# Tuning a nanobody against a bacterial YCII-related protein

The target is a bacterial YCII-related domain-containing protein, possibly a single domain of it, and the binder is a nanobody. All structures and binding outcomes here come from computer prediction, not from measurement.

Target sequence: MLYVLHAYDFTDEQALDRRLAARPHHFEGARQLKANGHFVMGGALLSPEGTMIGSMMVVDFEHEQALRQWLDAEPYVTGQVWEKIDIKPFRQADI

Starting nanobody: QVQLVESGGGSVQAGGSLRLSCAASGNTAFVYILGWFRQAPGKEREGVAALDKVLGRTYYADSVKGRFTVSLDNAKNTVYLQMNSLKPEDTALYYCAASKRILIGRLPSADEVDYWGQGTQVTVSA

The predicted pose of the binder on its target:
């Protein structure tokens, strides 16, 4: 099952510092997801001024419980980078 | 849809305790936050306590920290609010709340709640 995730960062003065501190671990986690067939695509959400304000990911998990287990260990969750996460089941258009 | 049904409200004297229950039914997939709001007469509805099912963490309003405990019985789909050392200012209509959003490190605001219970009255006399 595909899931689309839209995550939005905290907006406090230290939020960017936490994102930068967690980013090497987040990228390592994303590489592990890709190697295991769980990562489809993702990247940073930007403001119109080009600053990072969040993340988007499309991931492939067997069920919602597997997705929850991944999120529990996600460095942007445990490092308080992402404040608000919206997750939807996702079907890619057949085009 | 999710239905939330509160119970356990009532009247107590200051210093007393009450335990609220909220039974959740329906399609609870992607419900990530379960919690409690309250509304005193003439005031806005405010967040009281919430449980994050993703990280297993609990969050409390400063006014209730150390006195209130939120917990979940997954087998019964029931969230509880244990209210100890009750004060007259805790008098309010208490609402069970559910959110389909994951919120890290804070209580949800009212506009982040997707499902509301009908409320149960708590009255604390001096």

Residues are numbered sequentially along each chain, not by an antibody scheme.

In the starting model, CDR3 runs along a target strand. The binder's Ile102 and Ile104 form backbone hydrogen bonds with target Ile85 and Glu83, and Ile104 also rests on target loop residues Phe10 and Trp82. The binder's Arg106 and Glu112 form salt bridges with target Glu83 and Lys84, respectively.

In CDR1, Phe30 lies against target Tyr3, Glu64 and Pro89, while Val31 and Tyr32 hydrogen-bond to target helix residues Arg68 and Glu64. In CDR2, Val54 meets target Leu71, and Leu55 meets target Asp72 and Val77.

Each variant is built from and compared with the parent, the best design so far.

## 1. Binder positions 30, 32 and 112

With leucine in place of Phe30 and arginine in place of both Tyr32 and Glu112, the predicted effect is strongly negative. The variant has no reliable pose. It gives up two aromatic rings near target Glu64 and reverses the charge that paired with target Lys84. Any of these could be responsible.

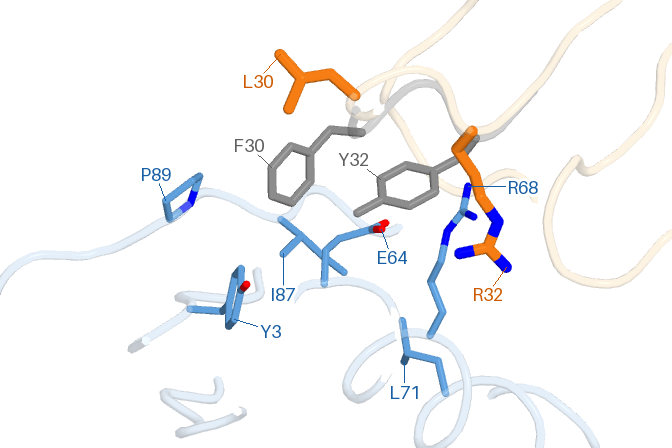
Leucine at 30 and arginine at 32, overlaid on the parent's pose near target Tyr3, Glu64 and Arg68, with old side chains gray, new ones orange and target residues blue. The close-ups each come from a single predicted structure, whose polar contacts are dashed; the description keeps to bonds found in a majority of the models.

## 2. Binder positions 30 and 104

Tyrosine in place of Phe30 and leucine in place of Ile104 have a large negative predicted effect. The model cannot place this binder with confidence. Both substitutions look conservative, but one adds a hydroxyl near target Tyr3 and Pro89, and the other moves a branch beside target Phe10 and Trp82. At least one site may demand a close fit.

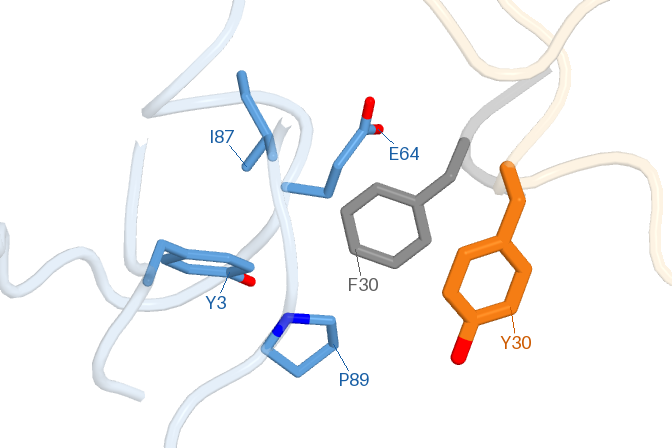
Tyrosine at 30, overlaid on the parent's pose beside target Tyr3, Glu64, Ile87 and Pro89.

## 3. Binder position 99

Valine in place of Ser99 has a positive predicted effect, and this variant becomes the parent. Neither residue keeps contact with the target, and the binder's Arg106 loses its packing against target Glu83, so contacts do not explain the gain. Valine favors extended backbones and may steady the base of CDR3.

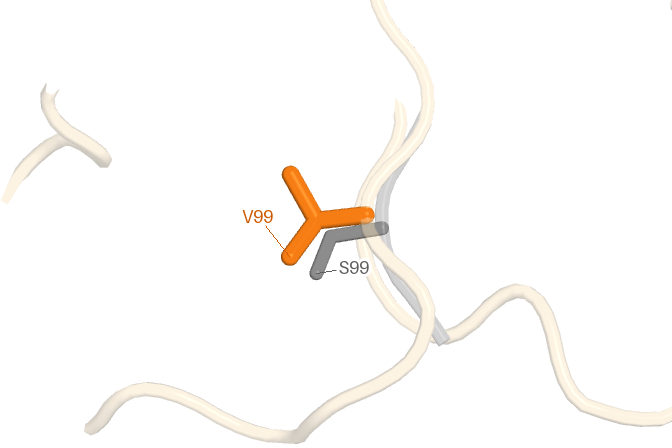
Valine in place of Ser99, with no target residue close enough to draw.

## 4. Binder positions 29 and 103

For leucine in place of Ala29 and isoleucine in place of Leu103, the predicted effect is neutral, and the parent stays. Either residue at 29 only grazes target Glu64. Ile103 brushes target Glu83 and Lys84, where leucine packed on Lys84, and the binder's Phe30 loses contact with target Ile87.

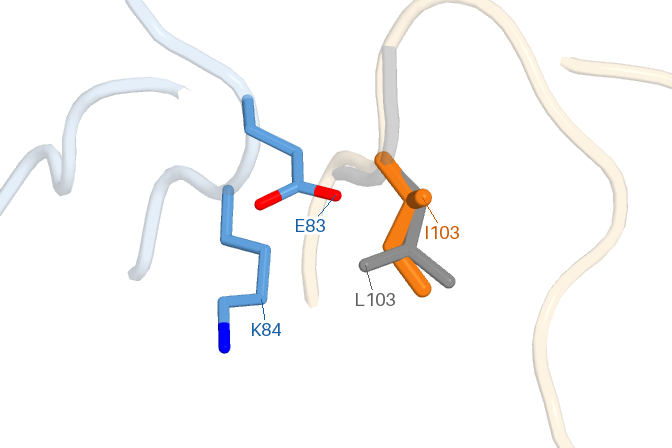
Isoleucine in place of Leu103, beside target Glu83 and Lys84.

## 5. Binder position 103

Valine in place of Leu103 makes no appreciable predicted difference and is not kept. The shorter side chain leaves target Lys84 and just reaches target Glu83, while the binder's Ile104 gains contact with target Val77. Leucine's packing here appears dispensable.

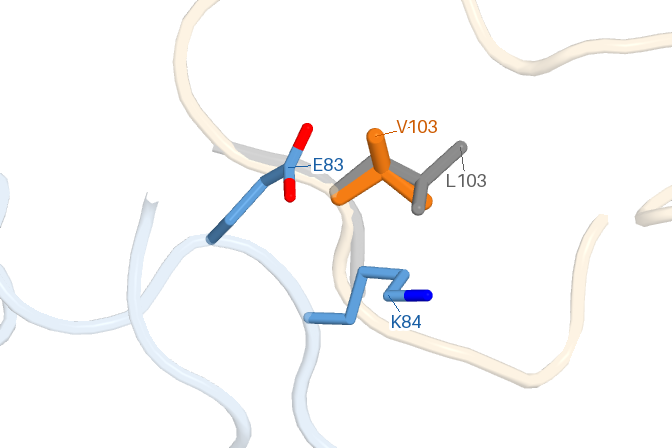
Valine in place of Leu103, near target Glu83 and Lys84.

## 6. Binder positions 29 and 102

Asparagine in place of Ala29, with glutamate in place of Ile102, gives a sharply negative predicted effect. No dependable pose emerges. Ala29 hardly reached the target, whereas Ile102 lay against target Ile85. A charge on that hydrophobic surface is a plausible cause, though the pair is not separated.

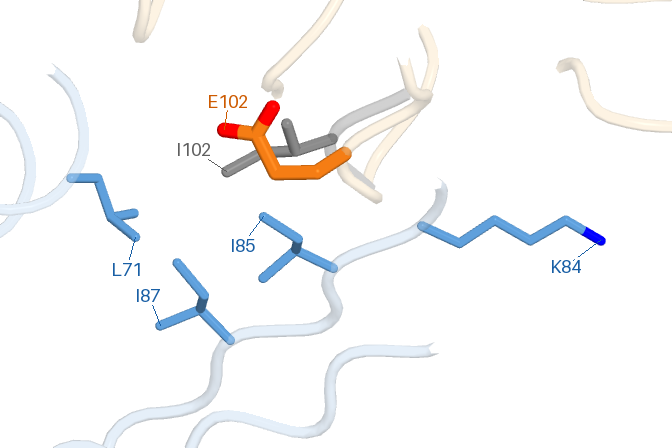
Glutamate at 102, overlaid on the parent's pose among target Leu71, Ile85 and Ile87.

## 7. Binder positions 32 and 101

The variant with glutamate in place of Tyr32 and leucine in place of Arg101 has a negative predicted effect. Tyr32 hydrogen-bonded to target Glu64 and packed on target Ile87. Glutamate pairs with target Arg68 but brings a like charge close to Glu64. Leu101 still packs on target Asp86 but lacks arginine's salt bridge to it. The binder's Glu112 regains its bridge to target Lys84, yet these gains apparently fail to cover the losses.

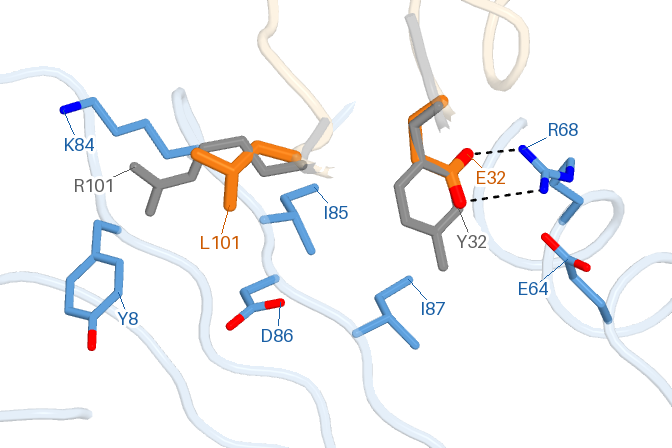
Glutamate at 32 and leucine at 101, with target Glu64, Arg68, Lys84 and Asp86.

## 8. Binder positions 101 and 103

Threonine in place of Arg101 and isoleucine in place of Leu103 give a positive predicted effect, and both carry forward. Arg101 bridged to target Asp86 but also crowded the positive target Lys84. Both new residues touch the strand only lightly, and the binder's Glu112 recovers its bridge to Lys84. Relief of repulsion may help, although variant 7 also removed that arginine, so this does not guarantee a gain.

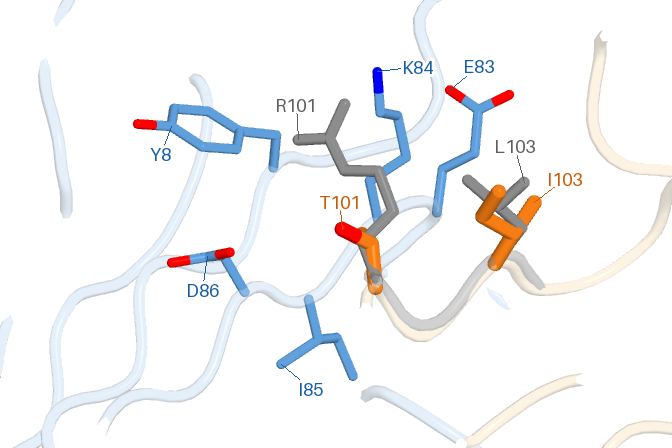
Threonine at 101 and isoleucine at 103, along target Glu83 to Asp86.

## 9. Binder positions 30, 57 and 102

With tyrosine in place of Phe30, methionine in place of Arg57 and alanine in place of Ile102, the predicted effect is heavily negative. Tyr30 loses phenylalanine's contact with target Ile87 and its backbone hydrogen bond to target Glu64. Ala102 keeps the backbone bond to target Ile85 but no longer packs on it, and the binder's Ile104 leaves target Phe10. Neither residue at 57 holds a contact. Thinner hydrophobic packing is a likely explanation.

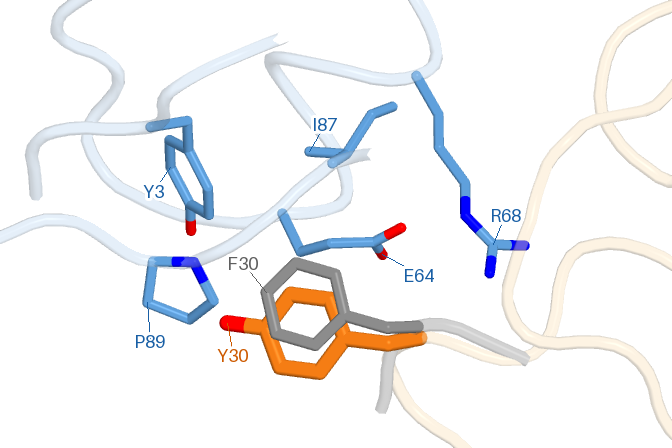
Tyrosine in place of Phe30, near target Tyr3, Glu64, Ile87 and Pro89.

## 10. Binder positions 53 and 110

The predicted effect of glutamine in place of Lys53 and leucine in place of Ala110 is positive, making this the new parent. Lys53 put a positive charge near target Arg68, which neutral glutamine merely brushes. Position 110 makes no lasting target contact either way. Reduced repulsion is the visible explanation, but leucine could contribute indirectly.

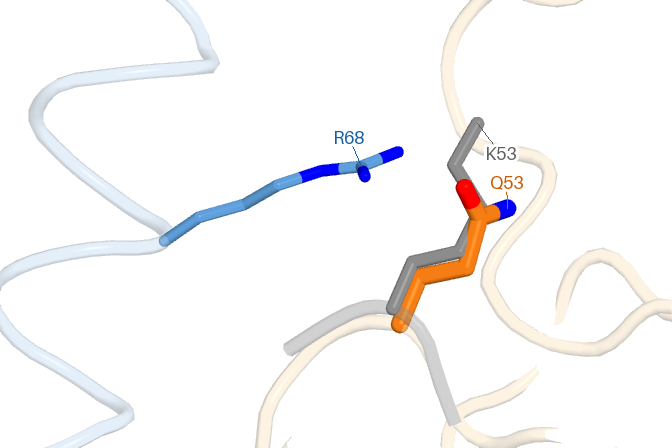
Glutamine in place of Lys53, beside target Arg68.

## 11. Binder positions 28, 109 and 113

Leucine in place of Thr28, arginine in place of Ser109 and isoleucine in place of Val113 leave predicted binding about level, so none is adopted here. Positions 28 and 113 stay clear of the target, and Arg109 only skims target Glu83.

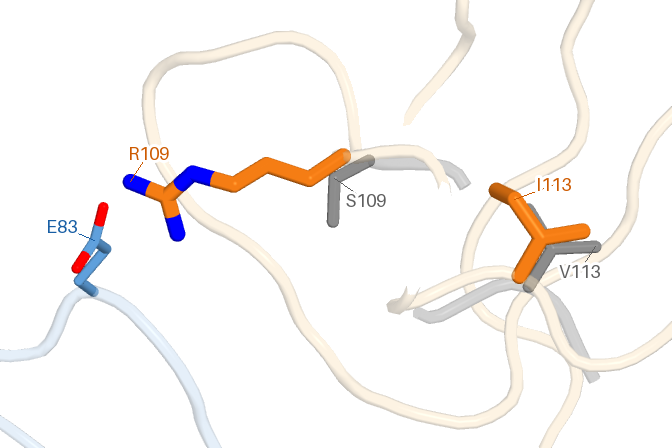
Arginine at 109 and isoleucine at 113, with target Glu83.

## 12. Binder positions 30, 53 and 101

Glycine in place of both Phe30 and Thr101, with glutamate in place of Gln53, has a strongly negative predicted effect. Gly30 loses the packing on target Tyr3 and Pro89 and the backbone bond to target Glu64. Gly101 scarcely reaches target Ile85. Glu53 gains a salt bridge to target Arg68, but that probably cannot offset a missing ring and two more flexible loops.

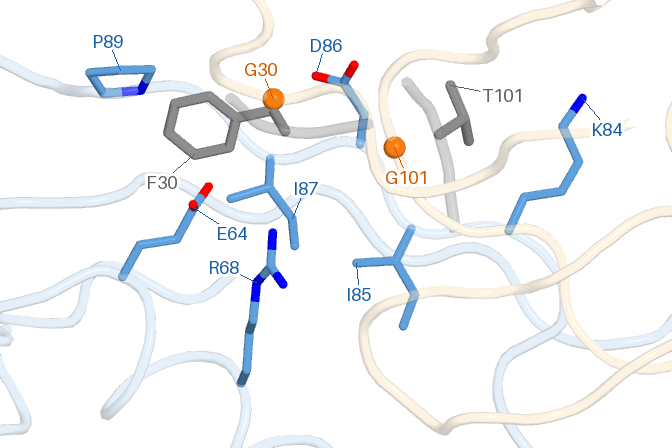
Glycines at 30 and 101, near target Glu64, Ile85, Ile87 and Pro89.

## 13. Binder positions 54 and 112

Phenylalanine in place of Val54 and glutamine in place of Glu112 produce a negative predicted effect. Valine packed only on target Leu71, whereas the ring also covers target Glu64, Leu67 and Arg68. However, the binder's Phe30 loses its hold on target Tyr3 and Glu64, suggesting that the added bulk displaces CDR1. Gln112 gives up the salt bridge to target Lys84, while the binder's Arg57 gains one to target Asp72.

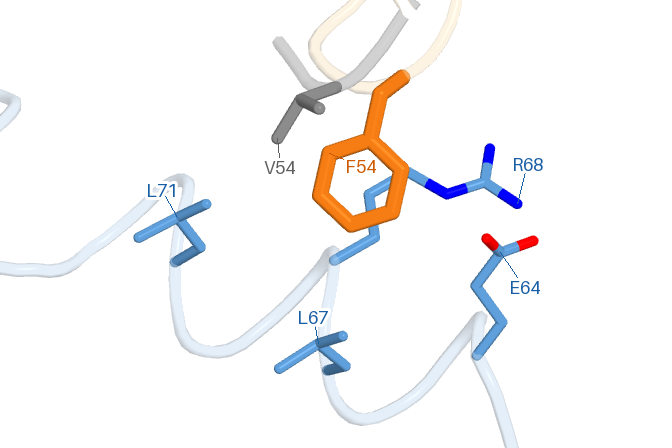
Phenylalanine at 54 against target Glu64, Leu67, Arg68 and Leu71, with the parent overlaid on the new pose.

## 14. Binder positions 102 and 112

With tyrosine in place of Ile102 and glutamine in place of Glu112, the predicted effect is negligible, and the parent stands. Tyr102 keeps the backbone bond and packing with target Ile85 and also reaches target Val77. The binder's Ile104 trades target Phe10 for Val77. Gln112 loses the bridge to target Lys84, so either that bridge matters little or the new packing compensates.

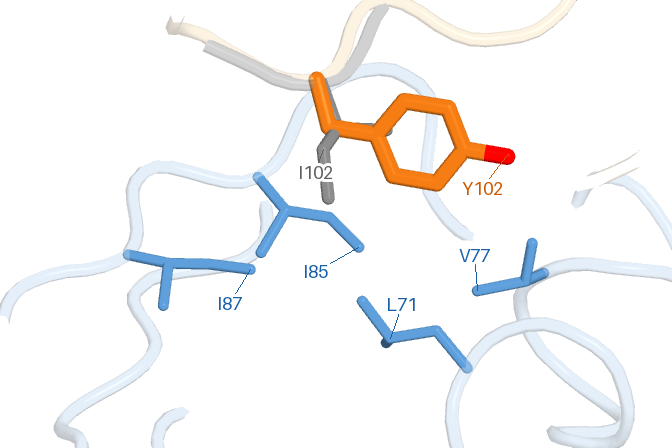
Tyrosine in place of Ile102, among target Leu71, Val77, Ile85 and Ile87.

## 15. Binder positions 29, 32 and 54

Lysine in place of Ala29, glutamine in place of Tyr32 and tryptophan in place of Val54 have a negative predicted effect. Lys29 still only grazes target Glu64, and Gln32 loses tyrosine's contacts with target Glu64 and Arg68. Trp54 moves from target Leu71 onto Glu64, Leu67 and Arg68. As in variant 13, a large ring at 54 coincides with the binder's Phe30 losing Glu64.

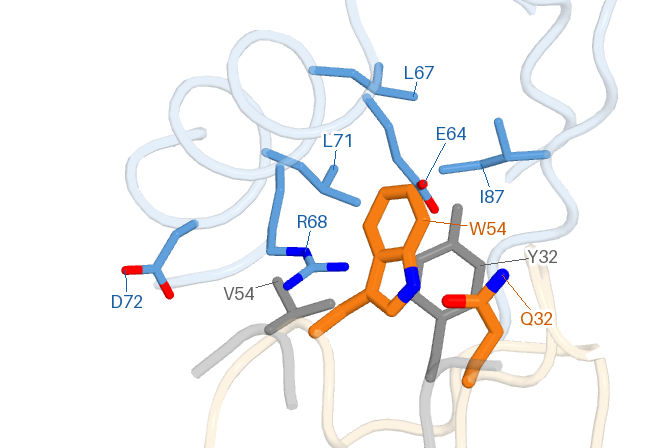
Tryptophan at 54 and glutamine at 32, near target Glu64, Leu67, Arg68 and Leu71.

## 16. Binder positions 103 and 112

For valine in place of Ile103 and aspartate in place of Glu112, the predicted effect is negative. Each side chain is one carbon smaller, yet Val103 still brushes target Glu83 and Lys84, and Asp112 retains the bridge to Lys84. The contacts do not account for the decline.

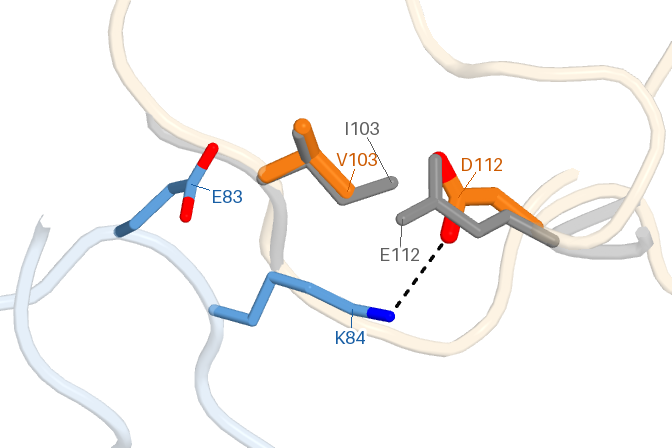
Valine at 103 and aspartate at 112, beside target Glu83 and Lys84.

## 17. Binder positions 28, 52 and 109

Leucine in place of Thr28, asparagine in place of Asp52 and arginine in place of Ser109 have a positive predicted effect, and all are kept. Positions 28 and 52 make no steady target contact, and Arg109 just reaches target Glu83, so contacts explain little. Variant 11 shared two of these substitutions, which hints at Asn52, but it also differed at 113.

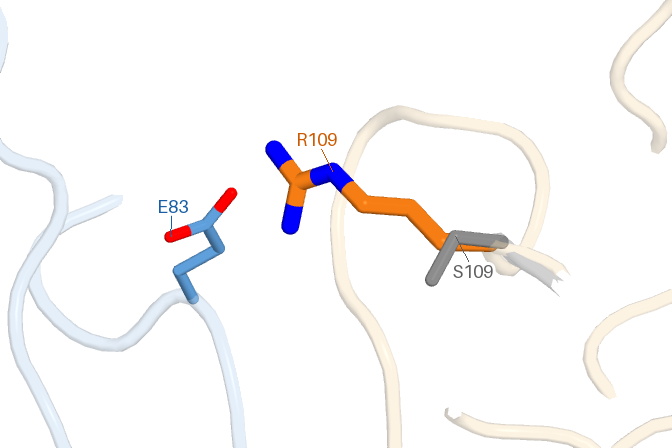
Arginine in place of Ser109, near target Glu83.

## The resulting design

Variant 17 is the best overall, with a confidently modelled interface and far better predicted binding than the start. It carries Leu28, Asn52, Gln53, Val99, Thr101, Ile103, Arg109 and Leu110.

Final nanobody: QVQLVESGGGSVQAGGSLRLSCAASGNLAFVYILGWFRQAPGKEREGVAALNQVLGRTYYADSVKGRFTVSLDNAKNTVYLQMNSLKPEDTALYYCAAVKTIIIGRLPRLDEVDYWGQGTQVTVSA

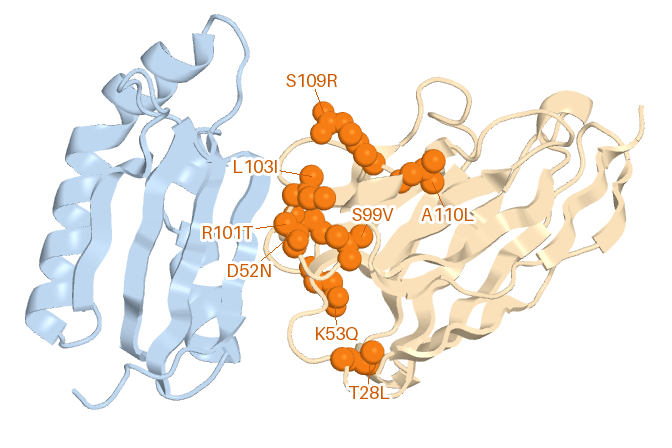
The final complex, with the target pale blue, the binder pale orange and side chains that differ from the start as orange spheres.

## What this target wants

The predictions favor keeping the central contacts and adjusting their surroundings, although most substitutions were tested only in groups.

In CDR1, they favor phenylalanine at 30, against target Tyr3, Glu64, Ile87 and Pro89. Beside it, the Val31 backbone bonds to target Arg68 and Tyr32 bonds to target Glu64. In CDR2, they favor neutral glutamine at 53, compact valine at 54 and Leu55 against target Val77.

In CDR3, they favor backbone pairing with target Glu83 and Ile85, supported by a substantial, largely nonpolar side chain at 102 and isoleucine at 104. Valine suits 99, threonine at 101 works alongside isoleucine at 103, and Arg106 and Glu112 complement target Glu83 and Lys84.

The predictions argue against replacing Phe30 or Tyr32, putting a large ring at 54, or using a tiny or charged residue at 102. A new salt bridge or extra contact is not expected to help if it costs the existing packing.